How does a binder grip a β-sheet where exposed aromatic rings lie among charged side chains? Covering the rings means pulling water away from the charges beside them too. That is the problem posed by this site on YhbH, a ribosome hibernation protein from Bacteroidota.

The target sequence: MKMNFTENYKGIKIDVQSVNIEINAAVQEEIRSSIDKLSKFTQNINAVDVYFKTEGSGGNAASVVGMRVGIPGPDVFAEEKGEHWIPLLKEVVDKLVRQLKKAK

The starting design, a 93-residue helical minibinder: SRLARELAELAVEALRVYAEIEREPSPELEREFERRLEAFRRKLEENAHRFSEMGRFFIFAAARRGAEESYRDENGEERVRRLVREAVRYFLQ

Backbone model:
Amino acid sequence: MKMNFTENYKGIKIDVQSVNIEINAAVQEEIRSSIDKLSKFTQNINAVDVYFKTEGSGGNAASVVGMRVGIPGPDVFAEEKGEHWIPLLKEVVDKLVRQLKKAK
Amino acid sequence: SRLARELAELAVEALRVYAEIEREPSPELEREFERRLEAFRRKLEENAHRFSEMGRFFIFAAARRGAEESYRDENGEERVRRLVREAVRYFLQ
């Protein structure tokens, strides 16, 4: 089942899409924390879009997290694949932070 | 690429409609904006073999957000083209 969630967080529009997975409150809070962290490295975030999906089937399923951060310059994108949502989201955010530091 | 150019121009069409909505809102213009975004989405779906599902999500987000964020810019059309082309380039398989 495809789920979409939209929120305005501190003036930043968040759009989240998940396919065949429920995104619980803890993951939603981690998205908000991720935005707080990203905001330390740039002051002009326009929007954040997040994608959650399981790839594969049965016992071979893998979790995928992707994120787009919209800034006045080029957008930054990152993705990761693994087992657990919150560690994956933190890895994606770390990749984005590195890109944001380079864009300065 | 030709696909990135076609997608960029569809996004520019959405930008133009969004600018009209912000000047003089109407239900007809809002439906037109959604039709322009749907045309963009259909173009992505016609080329689904070239992008992951996640890539199509982010390319569509670039088009929609680009239109909503750029309608006041004097160079807004060029900004939208750049955003879409860059997203396509990043996610093209």

Nothing here is measured: every structure and outcome is a computed prediction. At the start, binder helix 3 lays M54, F57 and F58 around the target's Y51, while helix 4 sets Y90 and F91 against the target's F77. Each mutant is made from the current lead and compared with it, and only substitutions that yield a new lead carry forward.

What does E69L/L83F do to the starting design? It ranks lower. Binder E69 originally rests against target N46, and L83 grazes target G73 and D75. The mutant has no reliable placement, so contacts cannot say which substitution is responsible.

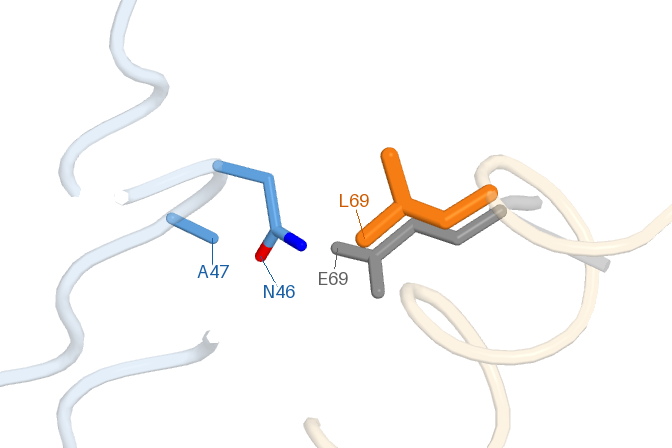
E69L near target N46 and A47, with the old side chain gray, the new one orange and target residues blue. Throughout, dashed lines are the polar contacts of just the one model drawn; the text goes by what most predictions agree on, which may be fewer bonds.

How does A61N/Y90R fare? It ranks far better and becomes the current lead. On helix 3, alanine hardly reaches the target, whereas asparagine hydrogen-bonds to target D15 and D49. R90 leans on target F77 as the tyrosine did. Binder R64 gains a salt bridge to D15, while R65 loses one to D49. An amide donating to carboxylates plausibly helps, though neither substitution is tested alone here.

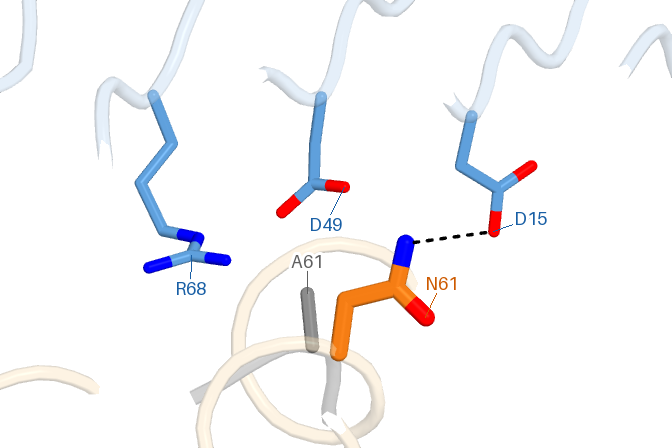
A61N beside target D15, D49 and R68.

What about E53S/M54V/F57L, all on helix 3? The calculation strongly disfavors it. In the lead, E53 pairs with target K2, and M54 and F57 cover the sheet around target Y51. Smaller side chains may leave that patch poorly covered, but no dependable complex emerges to show it.

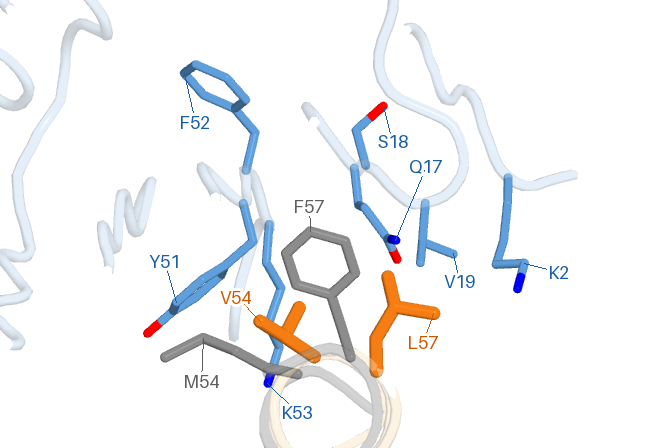
F57L and M54V near target Q17, Y51 and K53.

Where does F57G/L83M/F91Y land? It ranks far lower, with its position on the target uncertain. Glycine removes a ring that spans target D15, Q17, D49, V50 and Y51, and it tends to destabilize helices. The helix 4 substitutions, by target D75 and F77, could also contribute.

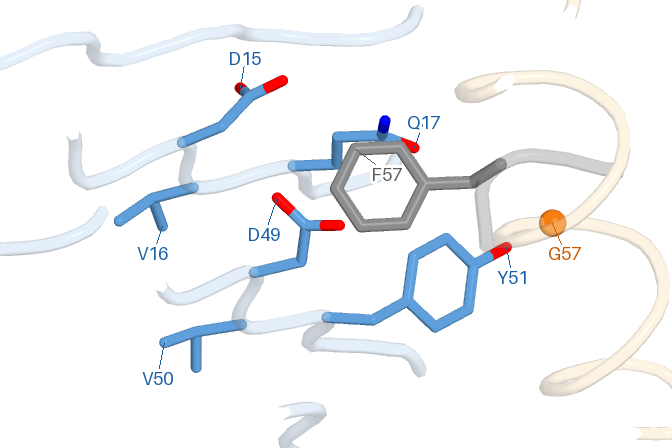
F57G over target Q17, D49 and Y51.

Does R65M/F91E change the picture? It is predicted to bind much more weakly. The lead's R65 lies against target K13 and A47, and its F91 against target F77. A carboxylate is probably a poor partner for that ring, though the model offers no trustworthy arrangement to inspect.

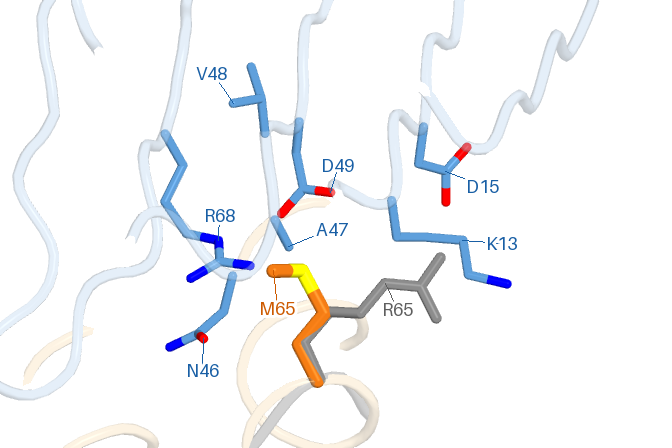
R65M, overlaid on the earlier design's pose, near target K13, A47 and D49.

And E22Q/M54S/N61A? This mutant ranks far worse and cannot be placed reliably. E22, on helix 1, has no lasting target contact. The likelier costs are removing the methionine from target Y51, K53 and E79, and the amide from target D15 and D49.

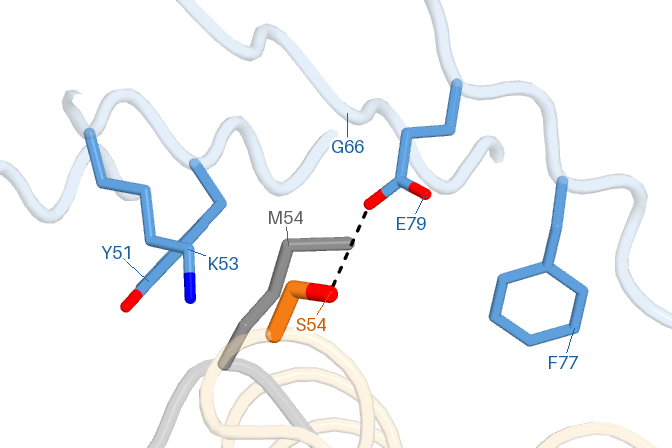
M54S near target Y51, K53 and E79.

What happens with E69F alone? It ranks higher and takes over as the current lead. Both side chains touch target N46, but the ring offers a broad surface with no charge to desolvate, which may explain the gain. Elsewhere, binder R65 forms a salt bridge with target D15, and F57 slips off target V50.

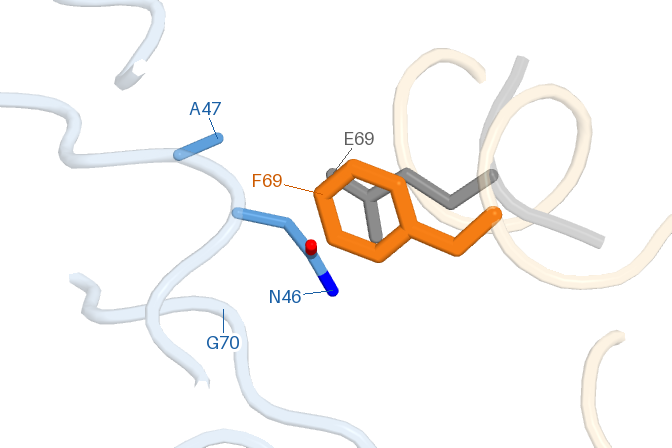
E69F beside target N46, A47 and G70.

How does F69L compare? It is a poorer predicted binder. Leucine still meets target N46, but binder N61 loses its hydrogen bonds to target D15 and D49, and R79 its bond to the backbone of target P72. The ring may seat the binder better.

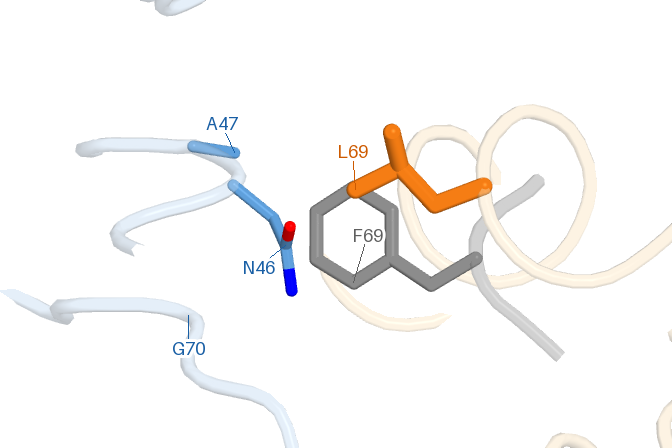
F69L beside target N46, A47 and G70.

What does N61L do? It ranks far worse. Leucine is similar in size and touches target D15 and D49, but its side chain cannot hydrogen-bond to them. Binder R64 also loses its salt bridge to D15. Covering carboxylates with hydrocarbon is the likely penalty.

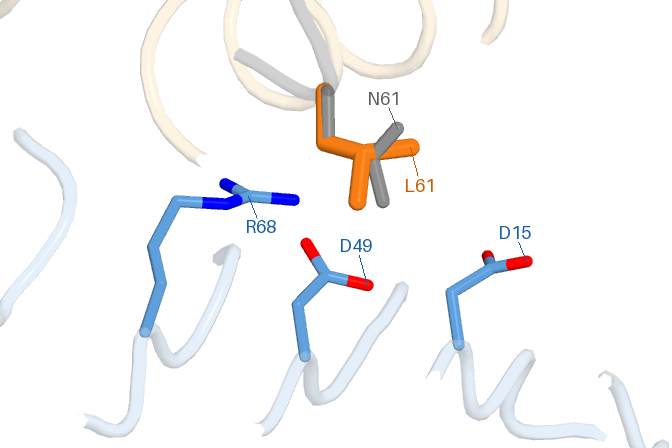
N61L beside target D15, D49 and R68.

What comes of N61Y/F69V/L83F? It is heavily disfavored by the calculation, which finds no convincing complex. Tyrosine may crowd the asparagine's spot at target D15 and D49, but the ring by target N46 is also gone, and a new one is added near the target's G73–D75 loop.

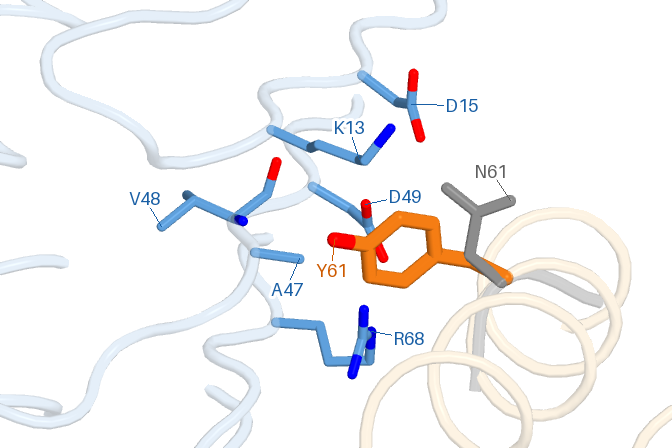
N61Y, overlaid on the earlier design's pose, near target D15, D49 and R68.

How about F69Y/L83M/R90L? It ranks lower. Y69 keeps the contact with target N46 and adds a hydrogen bond to the backbone of target I71. However, M83 only brushes target D75, L90 scarcely reaches target F77, and binder N61 loses its hydrogen bonds. A new bond need not outweigh losses elsewhere.

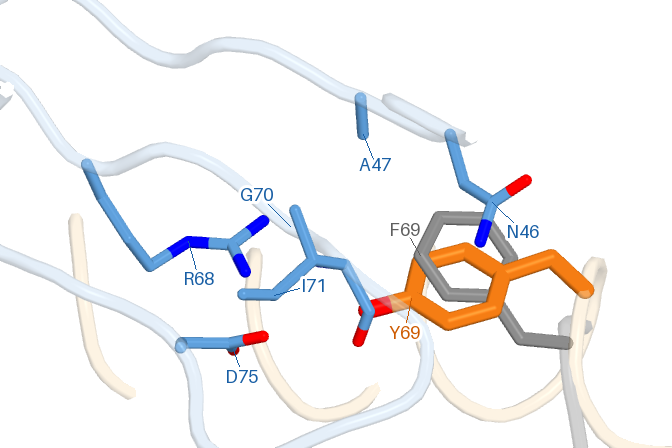
F69Y near target N46 and I71.

Does E53L matter? It is predicted to bind more weakly. Glutamate and leucine both merely skim target V19 and Y51, so direct contacts explain little, although neighboring M54 loses touch with target E79.

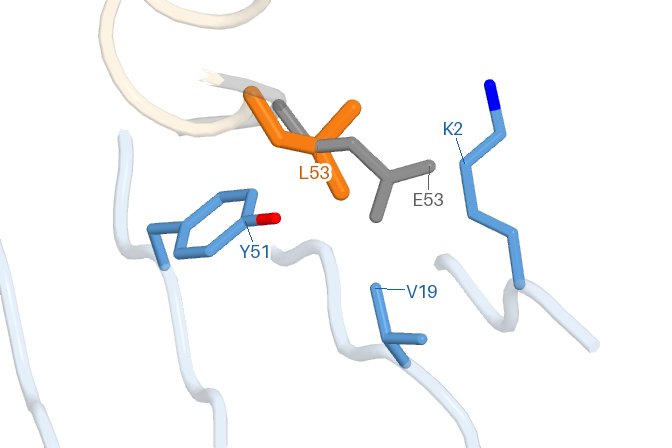
E53L near target K2, V19 and Y51.

Where does F58W/E68R/F69D rank? Far lower, and without a settled binding mode. The lead's F58 nestles among target D49, Y51, G66, M67, R68 and F77, where tryptophan may be too bulky. The mutant also puts a positive charge near target K13 and replaces the ring at target N46 with an acid.

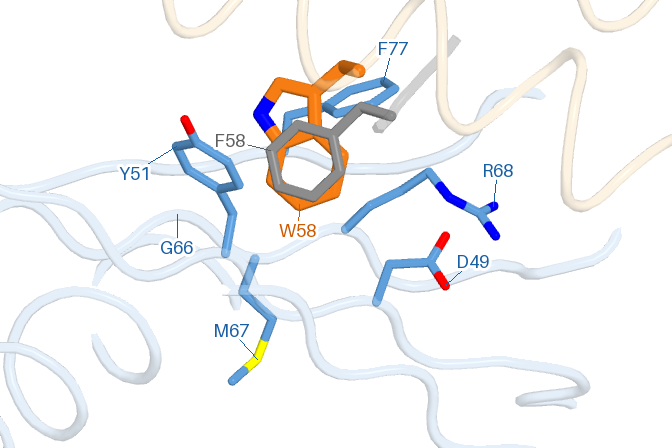
F58W among target Y51, G66, R68 and F77.

What is the effect of F58Y/L83K/F91L? It is predicted to bind more tightly and becomes the current lead. Y58 stays against target G66, M67 and F77, and trades contact with D49 and Y51 for hydrogen bonds to target E79 and the A78 backbone. Where leucine only grazed the target's loop, K83 bonds to the I71 and G73 backbone and forms a salt bridge with D75. L91 still meets target F77. The new polar contacts may offset the loss of binder N61's hydrogen bonds, but no single substitution can claim the credit.

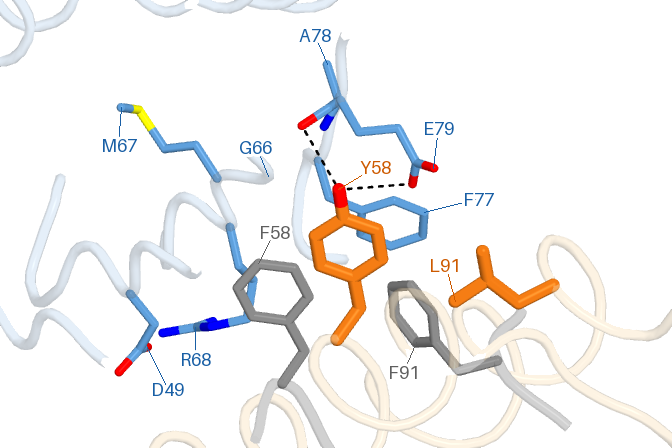
F58Y and F91L near target F77, A78 and E79.

What follows from R79W/K83Y/R90H on helix 4? It is a much poorer predicted binder. In the lead, R79 rests on target P72, K83 pairs with target D75, and R90 bonds to that aspartate's backbone. Rings may suit this loop less than flexible, positive side chains, though the mutant's own geometry is unresolved.

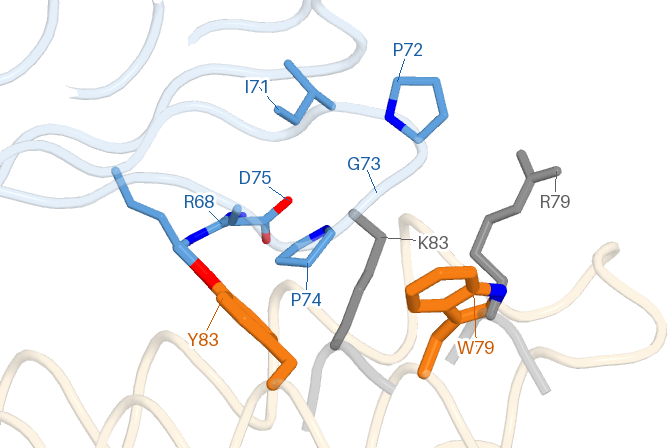
K83Y and R79W along target I71, P72, G73 and D75.

How is F57R/E68L judged? It ranks far worse, with no credible docking. Arginine replaces the ring lying on target Q17, D49, V50 and Y51, and leucine cannot keep binder E68's salt bridge to target K13. Either could be costly.

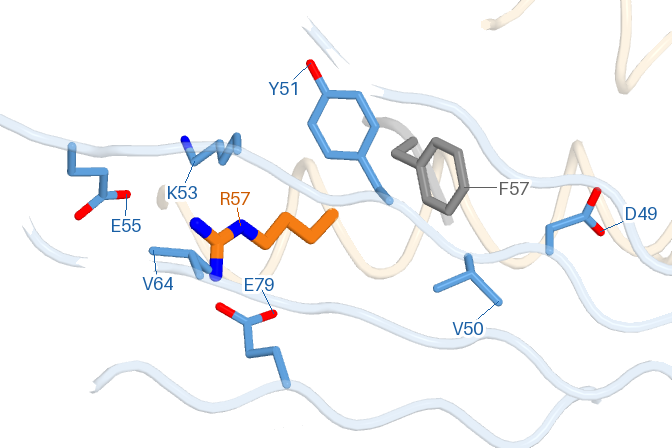
F57R, overlaid on the earlier design's pose, near target D49, V50 and Y51.

And M54N/L91I? The calculation strongly disfavors the pair and leaves its placement in doubt. Short, polar asparagine probably cannot match methionine's reach across target Y51, K53, G66 and E79, although isoleucine's different branching beside target F77 may matter too.

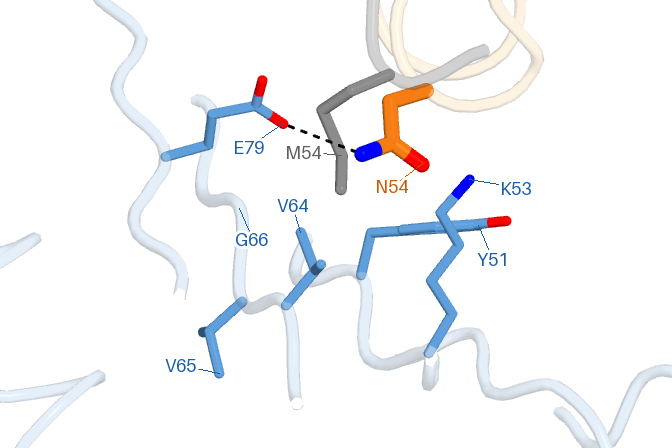
M54N near target Y51, K53, G66 and E79.

What does F57I/F69D/R79E bring? It ranks much lower. It removes the binder's ring at target Y51 and the one now lying on target K13, N46 and A47, and it reverses a charge beside target P72. The modelled complex is too uncertain to separate these effects.

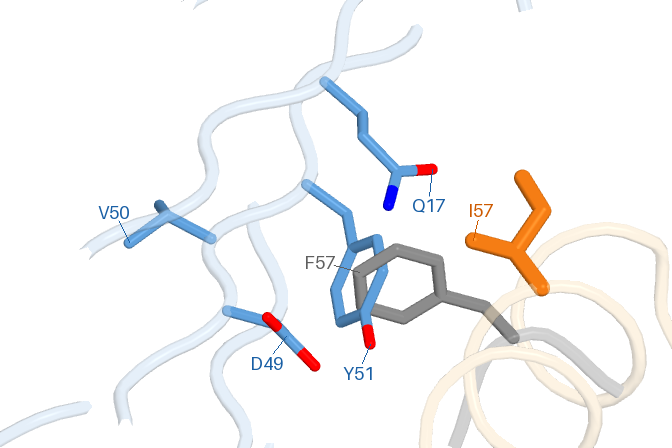
F57I over target Q17, D49, V50 and Y51.

How does M54G/F57S/E86D turn out? It is a far poorer predicted binder, with no well-defined position. Losing most of the hydrophobic cover over target Y51 seems a likelier cause than shortening binder E86 beside target P74.

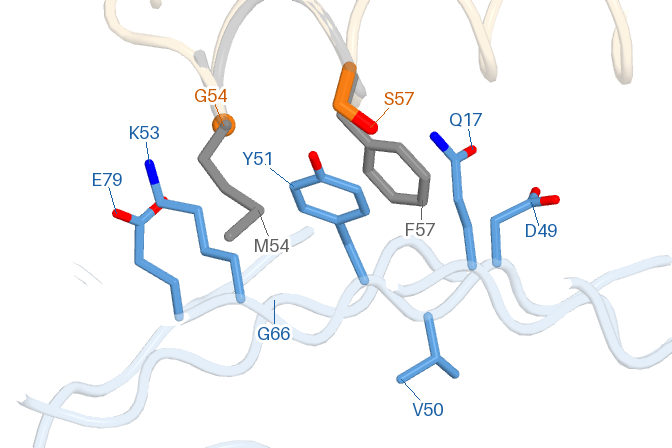
M54G and F57S, overlaid on the earlier design's pose, near target Q17, Y51 and K53.

The best design overall carries F58Y/A61N/E69F/L83K/Y90R/F91L. It ranks far better than the start, and its interface is predicted with confidence.

Its sequence: SRLARELAELAVEALRVYAEIEREPSPELEREFERRLEAFRRKLEENAHRFSEMGRFYIFNAARRGAEFSYRDENGEERVRRKVREAVRRLLQ

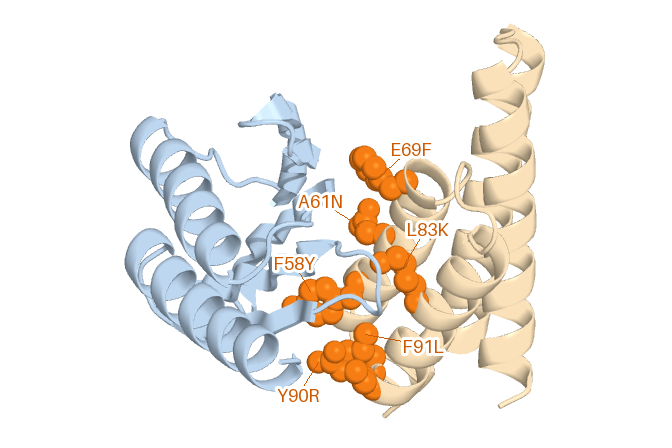
The final complex, with the target pale blue, the binder pale orange and side chains that differ from the start as orange spheres.

The predictions favor a binder that covers the target's rings and gives the surrounding charges polar partners. On helix 3, that means M54 and F57 over target Y51, Y58 between target F77 and E79, and phenylalanine at 69 against target N46. Position 61 suits a compact, polar asparagine by target D49, even though its hydrogen bonds do not persist in the final model. Around these, binder R64 and R65 pair with target D15, E53 with target K53, and E68 with target K13. On helix 4, the favored set has K83 and R90 engaging the target's loop at D75, with a hydrophobic residue at 91 against target F77.

Single substitutions argue against leucine at binder positions 53, 69 and especially 61. Less directly, the combined mutants warn against shrinking M54, replacing the ring at 57, putting an acid at 91, or swapping the loop-facing positive side chains for aromatic ones.